The target is a hemerythrin-like domain-containing protein from unclassified Elusimicrobiota.

Target sequence: MSMQKLSWDQSYSVGVAELDSHHQELFKLLNHFLDLAGKDYKSEVVTEALTKMTQYACLHLDREEELLREHGYPNFAGHKEQHARYKAKTVELCMGLMAGKSDTPAEIGSFLRDWWNGHVLKNDMEYKSFLNEKGVR

Starting minibinder sequence: DDIKEKIKEIKSEIRFITRLIKLLRNQLKMLGKNSSSNGTDGGDDEYIRKKQIKAIKEAIRKLQRLLAKLRKELKKLEKKQ

All structures and binding outcomes here come from computation rather than experiment.

On the binder, N26 hydrogen-bonds to target Q55, and A55 grazes target M95. If we swap in N26R+A55S, does the binder hold on any differently?

Yes, it is predicted to lose some hold. The binder sits differently, with R26 only brushing target L59 and S55 brushing target A88. Losing the Q55 contact may contribute. The starting design remains the baseline.

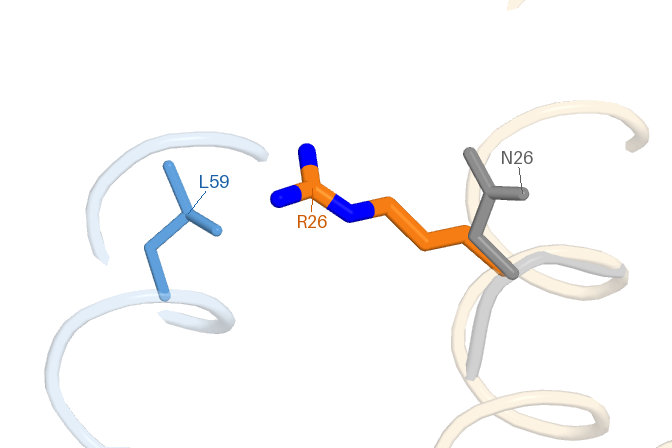
N26R beside target L59, with the old binder overlaid on the new pose (old side chain gray, new one orange, target residues blue). These views use one predicted model apiece and draw its polar contacts as dashes; the text follows the consensus of the predictions, so the two can differ.

Binder Q27 rests against target V91 and C94, while binder Q52 meets A88 and V91 and hydrogen-bonds to the A88 backbone. Would Q27V+Q52K help or hurt the interaction?

It would hurt badly, the prediction says, and no reliable binding arrangement emerges. Glutamine's combination of reach and an uncharged amide may suit these sites, though either mutation could be responsible.

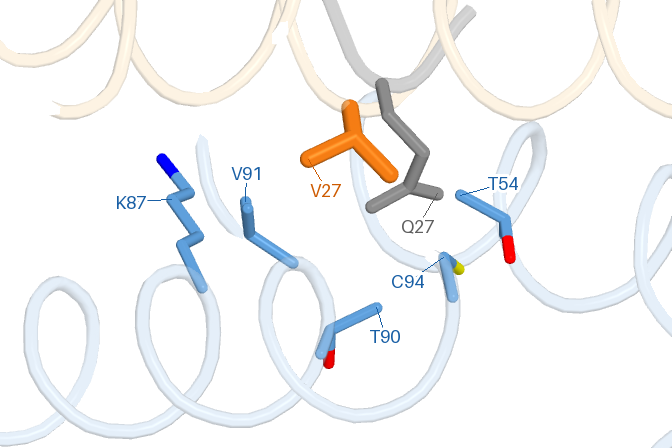
Q27V among target T54, K87, T90, V91 and C94.

Binder R15 forms a salt bridge with target E44, binder L63 touches M98, and binder Q27 and Q52 both meet V91. What's the verdict on R15Y+Q27L+Q52A+L63M?

Strongly unfavourable, with much weaker predicted binding and no dependable placement. Giving up a charge and both amides probably costs polar interactions that extra hydrophobic surface cannot replace.

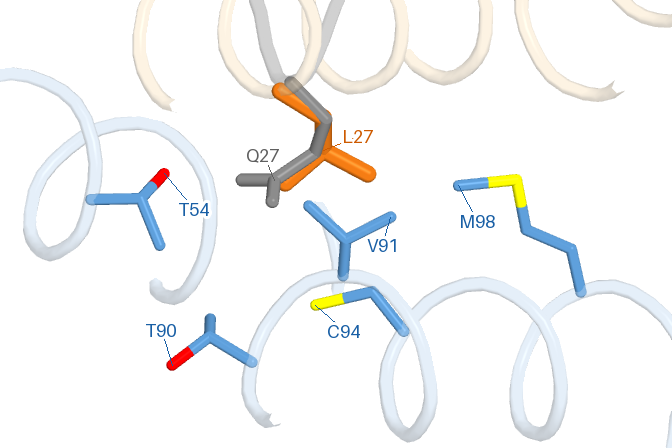
Q27L among target T54, T90, V91, C94 and M98.

Binder L24 and L63 lie against target M95 and M98, respectively. How would you summarise the binding consequence of L24V+L63V?

Greatly reduced binding is predicted, and the binder's position becomes uncertain. Valine is shorter than leucine and less suited to helices, so it may fall short of the methionines or unsettle the binder's fold.

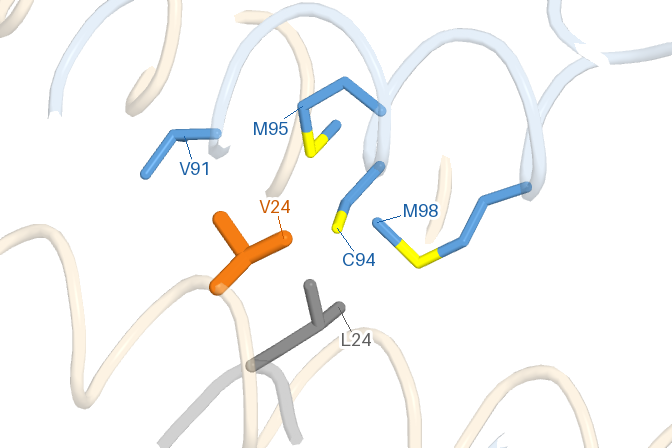
L24V near target V91, C94, M95 and M98.

Binder R19 lies along target E44 and T47 and pairs with E48, while binder K33 pairs with target D62. Does R19H+K33H change the binder's hold?

Yes, the modelled hold is far weaker. The binder shifts, with H19 hydrogen-bonding to target T54 and the Q55 backbone, and H33 finding no lasting partner. Short and mostly uncharged, histidine probably cannot maintain the salt bridge to E48.

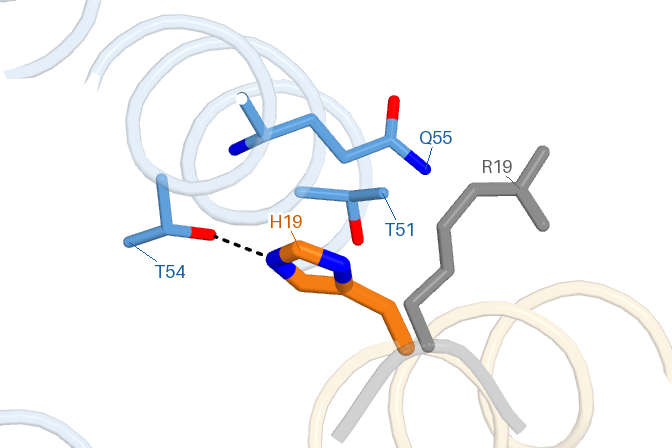
R19H near target T51, T54 and Q55, with the old binder overlaid on the new pose.

Binder F16 touches target S43, binder L20 covers L97 and M98, and binder L31 and Q52 meet V91, with Q52 also bonding to A88. Would F16V+L20E+L31Q+Q52R help or hurt?

It is predicted to hurt severely, leaving no convincing complex. A likely cause is that charged and polar groups replace residues facing a largely hydrophobic patch.

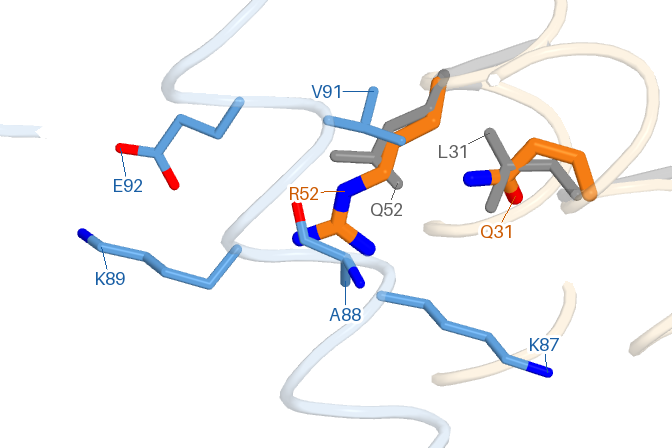
Q52R and L31Q overlaid on the earlier pose, near target K87, A88, V91 and E92.

Binder T40, in the loop between the helices, has no regular partner, and binder D45 sits near the similarly charged target E81. What's the verdict on T40E+D45M?

Favourable: predicted binding improves. Binder M45 settles against target A84 and R85, while E40 just reaches K80. Trading charge repulsion for packing plausibly helps, though neither mutation is tested alone. Both enter the baseline.

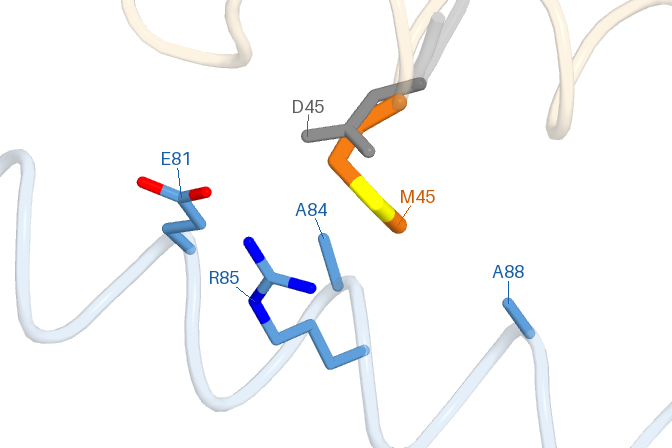
D45M beside target E81, A84, R85 and A88.

Binder R19 bridges to target E48, and binder I48 skims target A88. In brief, what does R19N+I48L do to binding?

It sharply reduces it in the prediction. The binder adopts another orientation, where N19 hydrogen-bonds to target T54 and touches Q55, and L48 has no consistent contact. As with histidine, losing the positive charge at position 19 may release an anchor.

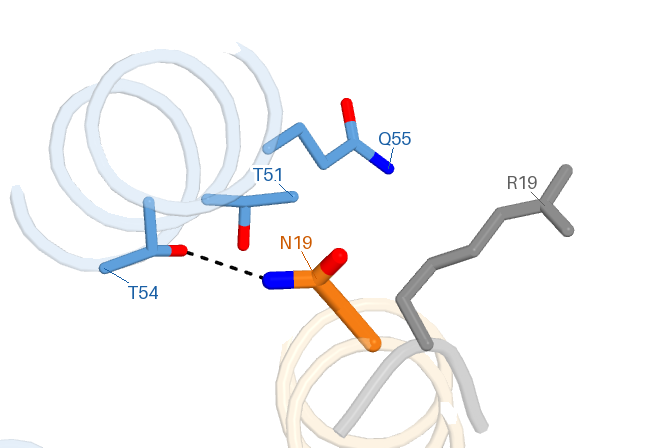
R19N near target T51, T54 and Q55, with the old binder overlaid on the new pose.

Binder F16 now rests on target K42 and S43, and binder R19 on E44, T47 and E48. Does the F16L+R19K variant hold on any differently?

Yes, it is expected to lose much of its hold, with no trustworthy placement. Lysine keeps the charge, so the lost aromatic ring or arginine's particular shape may matter, but the cause is unresolved.

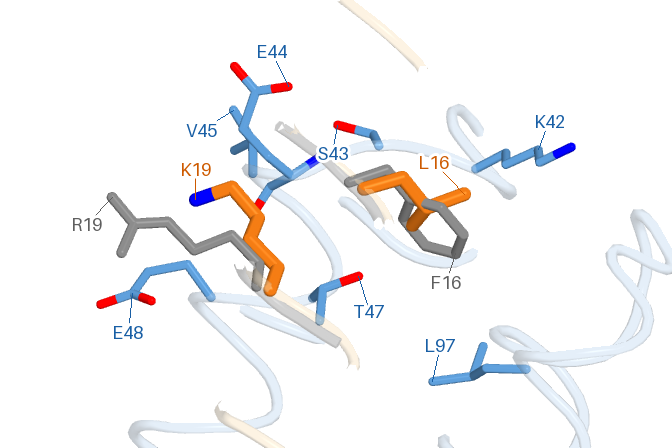
F16L and R19K overlaid on the earlier pose, near target K42, S43, E44, T47 and E48.

With binder R19 paired to target E48 and binder L24 against target M95, would R19K+L24F help or hurt?

It would hurt greatly, by prediction. No clear binding arrangement appears, so there are no contacts to explain why these chemically mild mutations fare so poorly together.

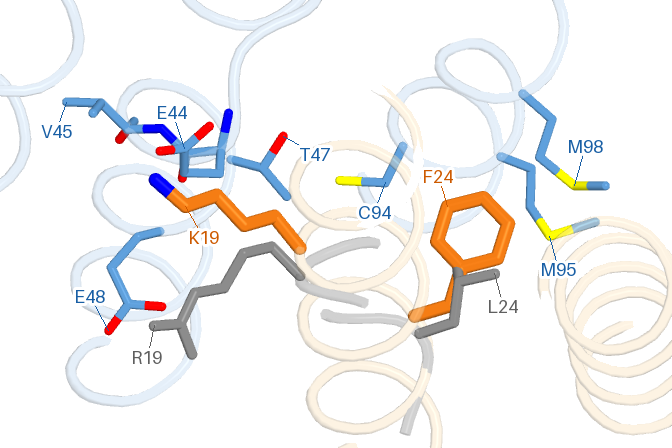
R19K and L24F overlaid on the earlier pose, near target E44, E48, C94, M95 and M98.

In the baseline, binder L24 meets target M95, binder N26 only grazes T51 and Q55, and binder loop residues K33 and G42 lack stable partners. What's the verdict on L24F+N26V+K33H+G42S?

Favourable, with stronger computed binding. Binder F24 spans target C94, M95 and M98, and V26 fits against T54 and Q55. Binder H33 stays free and S42 brushes target E81. Elsewhere, binder Q27 gains a hydrogen bond to the target T90 backbone, while E40 and D41 engage target K80. Broader packing is a plausible reason, but the credit belongs to the set, and all four mutations join the baseline.

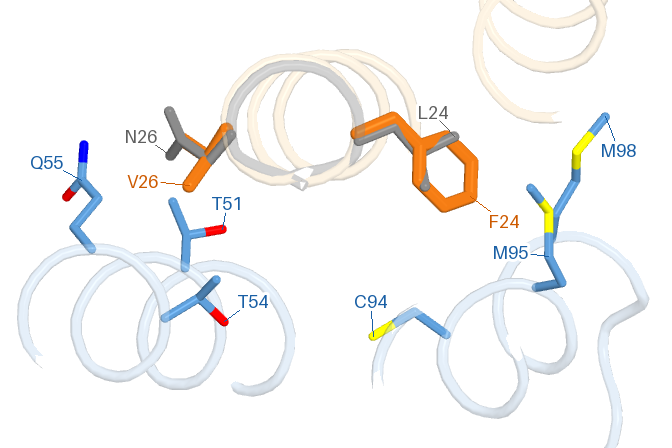
L24F and N26V with target T51, T54, Q55, C94, M95 and M98.

Binder L23 nestles among target T47, L50, T51 and C94, and binder Q27 bonds to the T90 backbone beside V91. What is the binding consequence of L23V+Q27R?

Much reduced binding is expected, and the binder has no well-defined position. Valine may underfill the leucine's site, while arginine may be too long or too charged for the glutamine's.

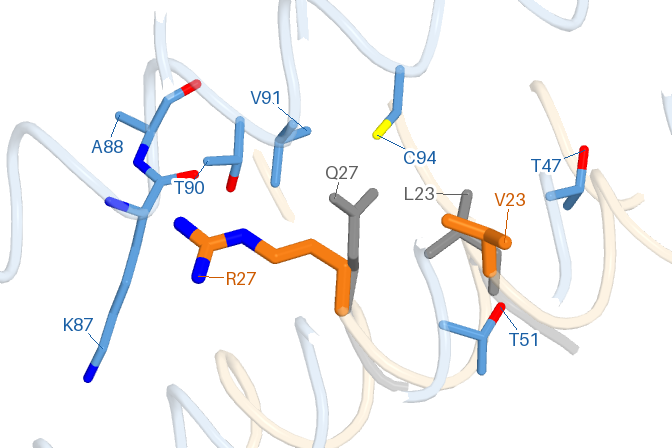
L23V and Q27R overlaid on the earlier pose, near target T47, T51, T90, V91 and C94.

Binder R19 still pairs with target E48, while binder N34 has no persistent contact. If we swap in R19K+N34L, does the hold change?

Not really; it is predicted to be about the same, and the baseline stays. Binder K19 keeps the packing and the salt bridge, and L34 remains free. Lysine can apparently serve here, despite its presence in two poor variants, so its effect may depend on the surrounding sequence.

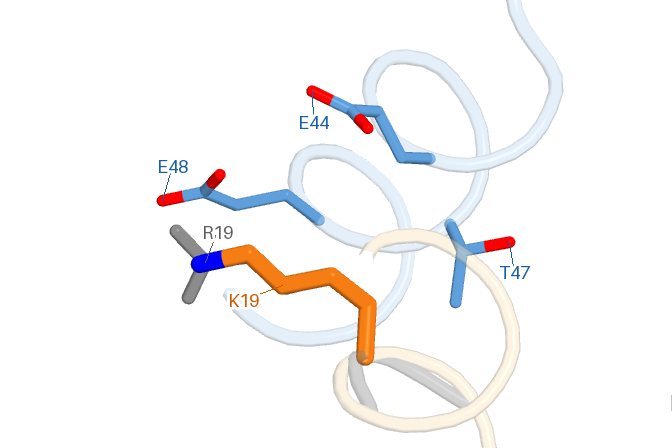
R19K beside target E44, T47 and E48.

Binder R15 pairs with target E44, binder L23 sits by L50 and C94, and binder F24 and L63 both touch M98. Would R15Q+L23F+F24Y+L63I help or hurt?

It would hurt considerably in the model. Binder Q15 and I63 lose steady contact, and Y24 retains only target M98. Binder F23 keeps its neighbours and adds M98, but R19, L20 and Q27 each lose an interaction. The larger ring may wedge the surfaces apart, compounding the lost salt bridge.

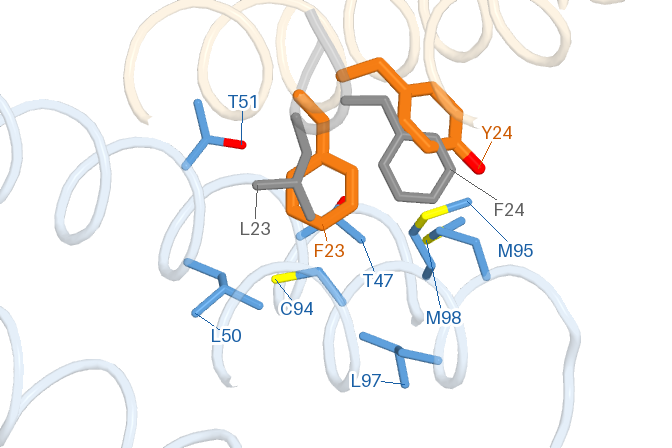
L23F and F24Y among target T47, L50, T51, C94, M95 and M98.

Binder F24 covers target C94, M95 and M98, and binder S42 lightly touches E81. What's the verdict on F24Y+S42V?

Neutral: predicted binding is essentially unchanged, so the baseline stands. Binder Y24 keeps the ring's packing and hydrogen-bonds to the target C94 backbone, while V42 has no regular partner. Losses elsewhere, including binder D41's salt bridge to target K80, may offset the new bond.

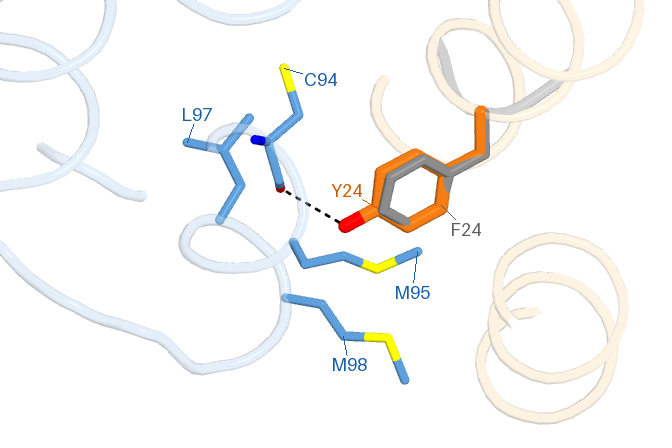
F24Y beside target C94, M95, L97 and M98.

Binder L20, F24 and L63 surround target M98, with L20 also reaching L97, and binder S42 grazes E81. How would you sum up the effect of L20V+F24R+S42A+L63F?

Reduced binding is predicted. Binder V20 loses target L97, and R24 bonds to the C94 backbone but gives up M98. Binder F63 keeps M98, and A42 is free. Thinner coverage of the hydrophobic patch is the likely cost.

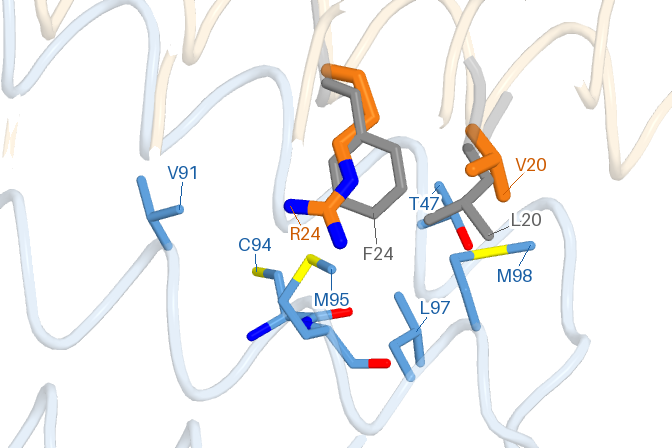
F24R and L20V near target T47, V91, C94, M95, L97 and M98.

Binder L23 fills the space by target T47, L50, T51 and C94, and binder Q52 bonds to the A88 backbone. Does L23A+Q52D alter the binder's grip?

Yes, the predicted grip is far weaker, with no credible arrangement. Alanine probably leaves a cavity, and charged aspartate cannot donate a hydrogen bond as glutamine does.

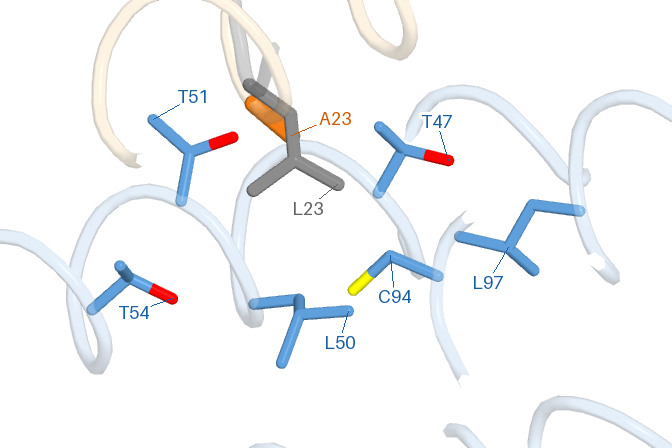
L23A overlaid on the earlier pose, among target T47, L50, T51 and C94.

The best design overall carries L24F+N26V+K33H+T40E+G42S+D45M. Its interface is modelled with confidence, and it is predicted to bind better than the starting design.

Final sequence: DDIKEKIKEIKSEIRFITRLIKLFRVQLKMLGHNSSSNGEDSGDMEYIRKKQIKAIKEAIRKLQRLLAKLRKELKKLEKKQ

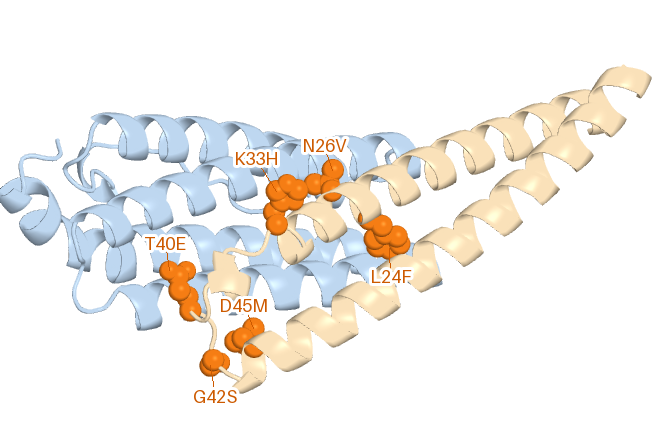
The final complex, with the target pale blue, the binder pale orange and side chains that differ from the start as orange spheres.

The predictions favour a binder that covers target V91, C94, M95, L97 and M98 with well-fitted hydrophobic side chains. On the binder, that means leucines at 20, 23, 31 and 63 and an aromatic ring at 24, supported by I56 and A59. Glutamines at 27 and 52 add hydrogen bonds to the target backbone, and V26 lies against target T54 and Q55.

Around this core, they favour complementary charges: positive binder residues at 15 and 19 facing target E44 and E48, and acidic ones at 40 and 41 near target R69 and K80. Methionine at binder position 45 appears to suit the surface beside target E81 better than aspartate does.

The predictions disfavour variants that shrink the core leucines, enlarge position 23, put charge on the hydrophobic patch, replace either glutamine or remove the charge at 19. Because every variant combines mutations, these preferences for individual positions remain inferences.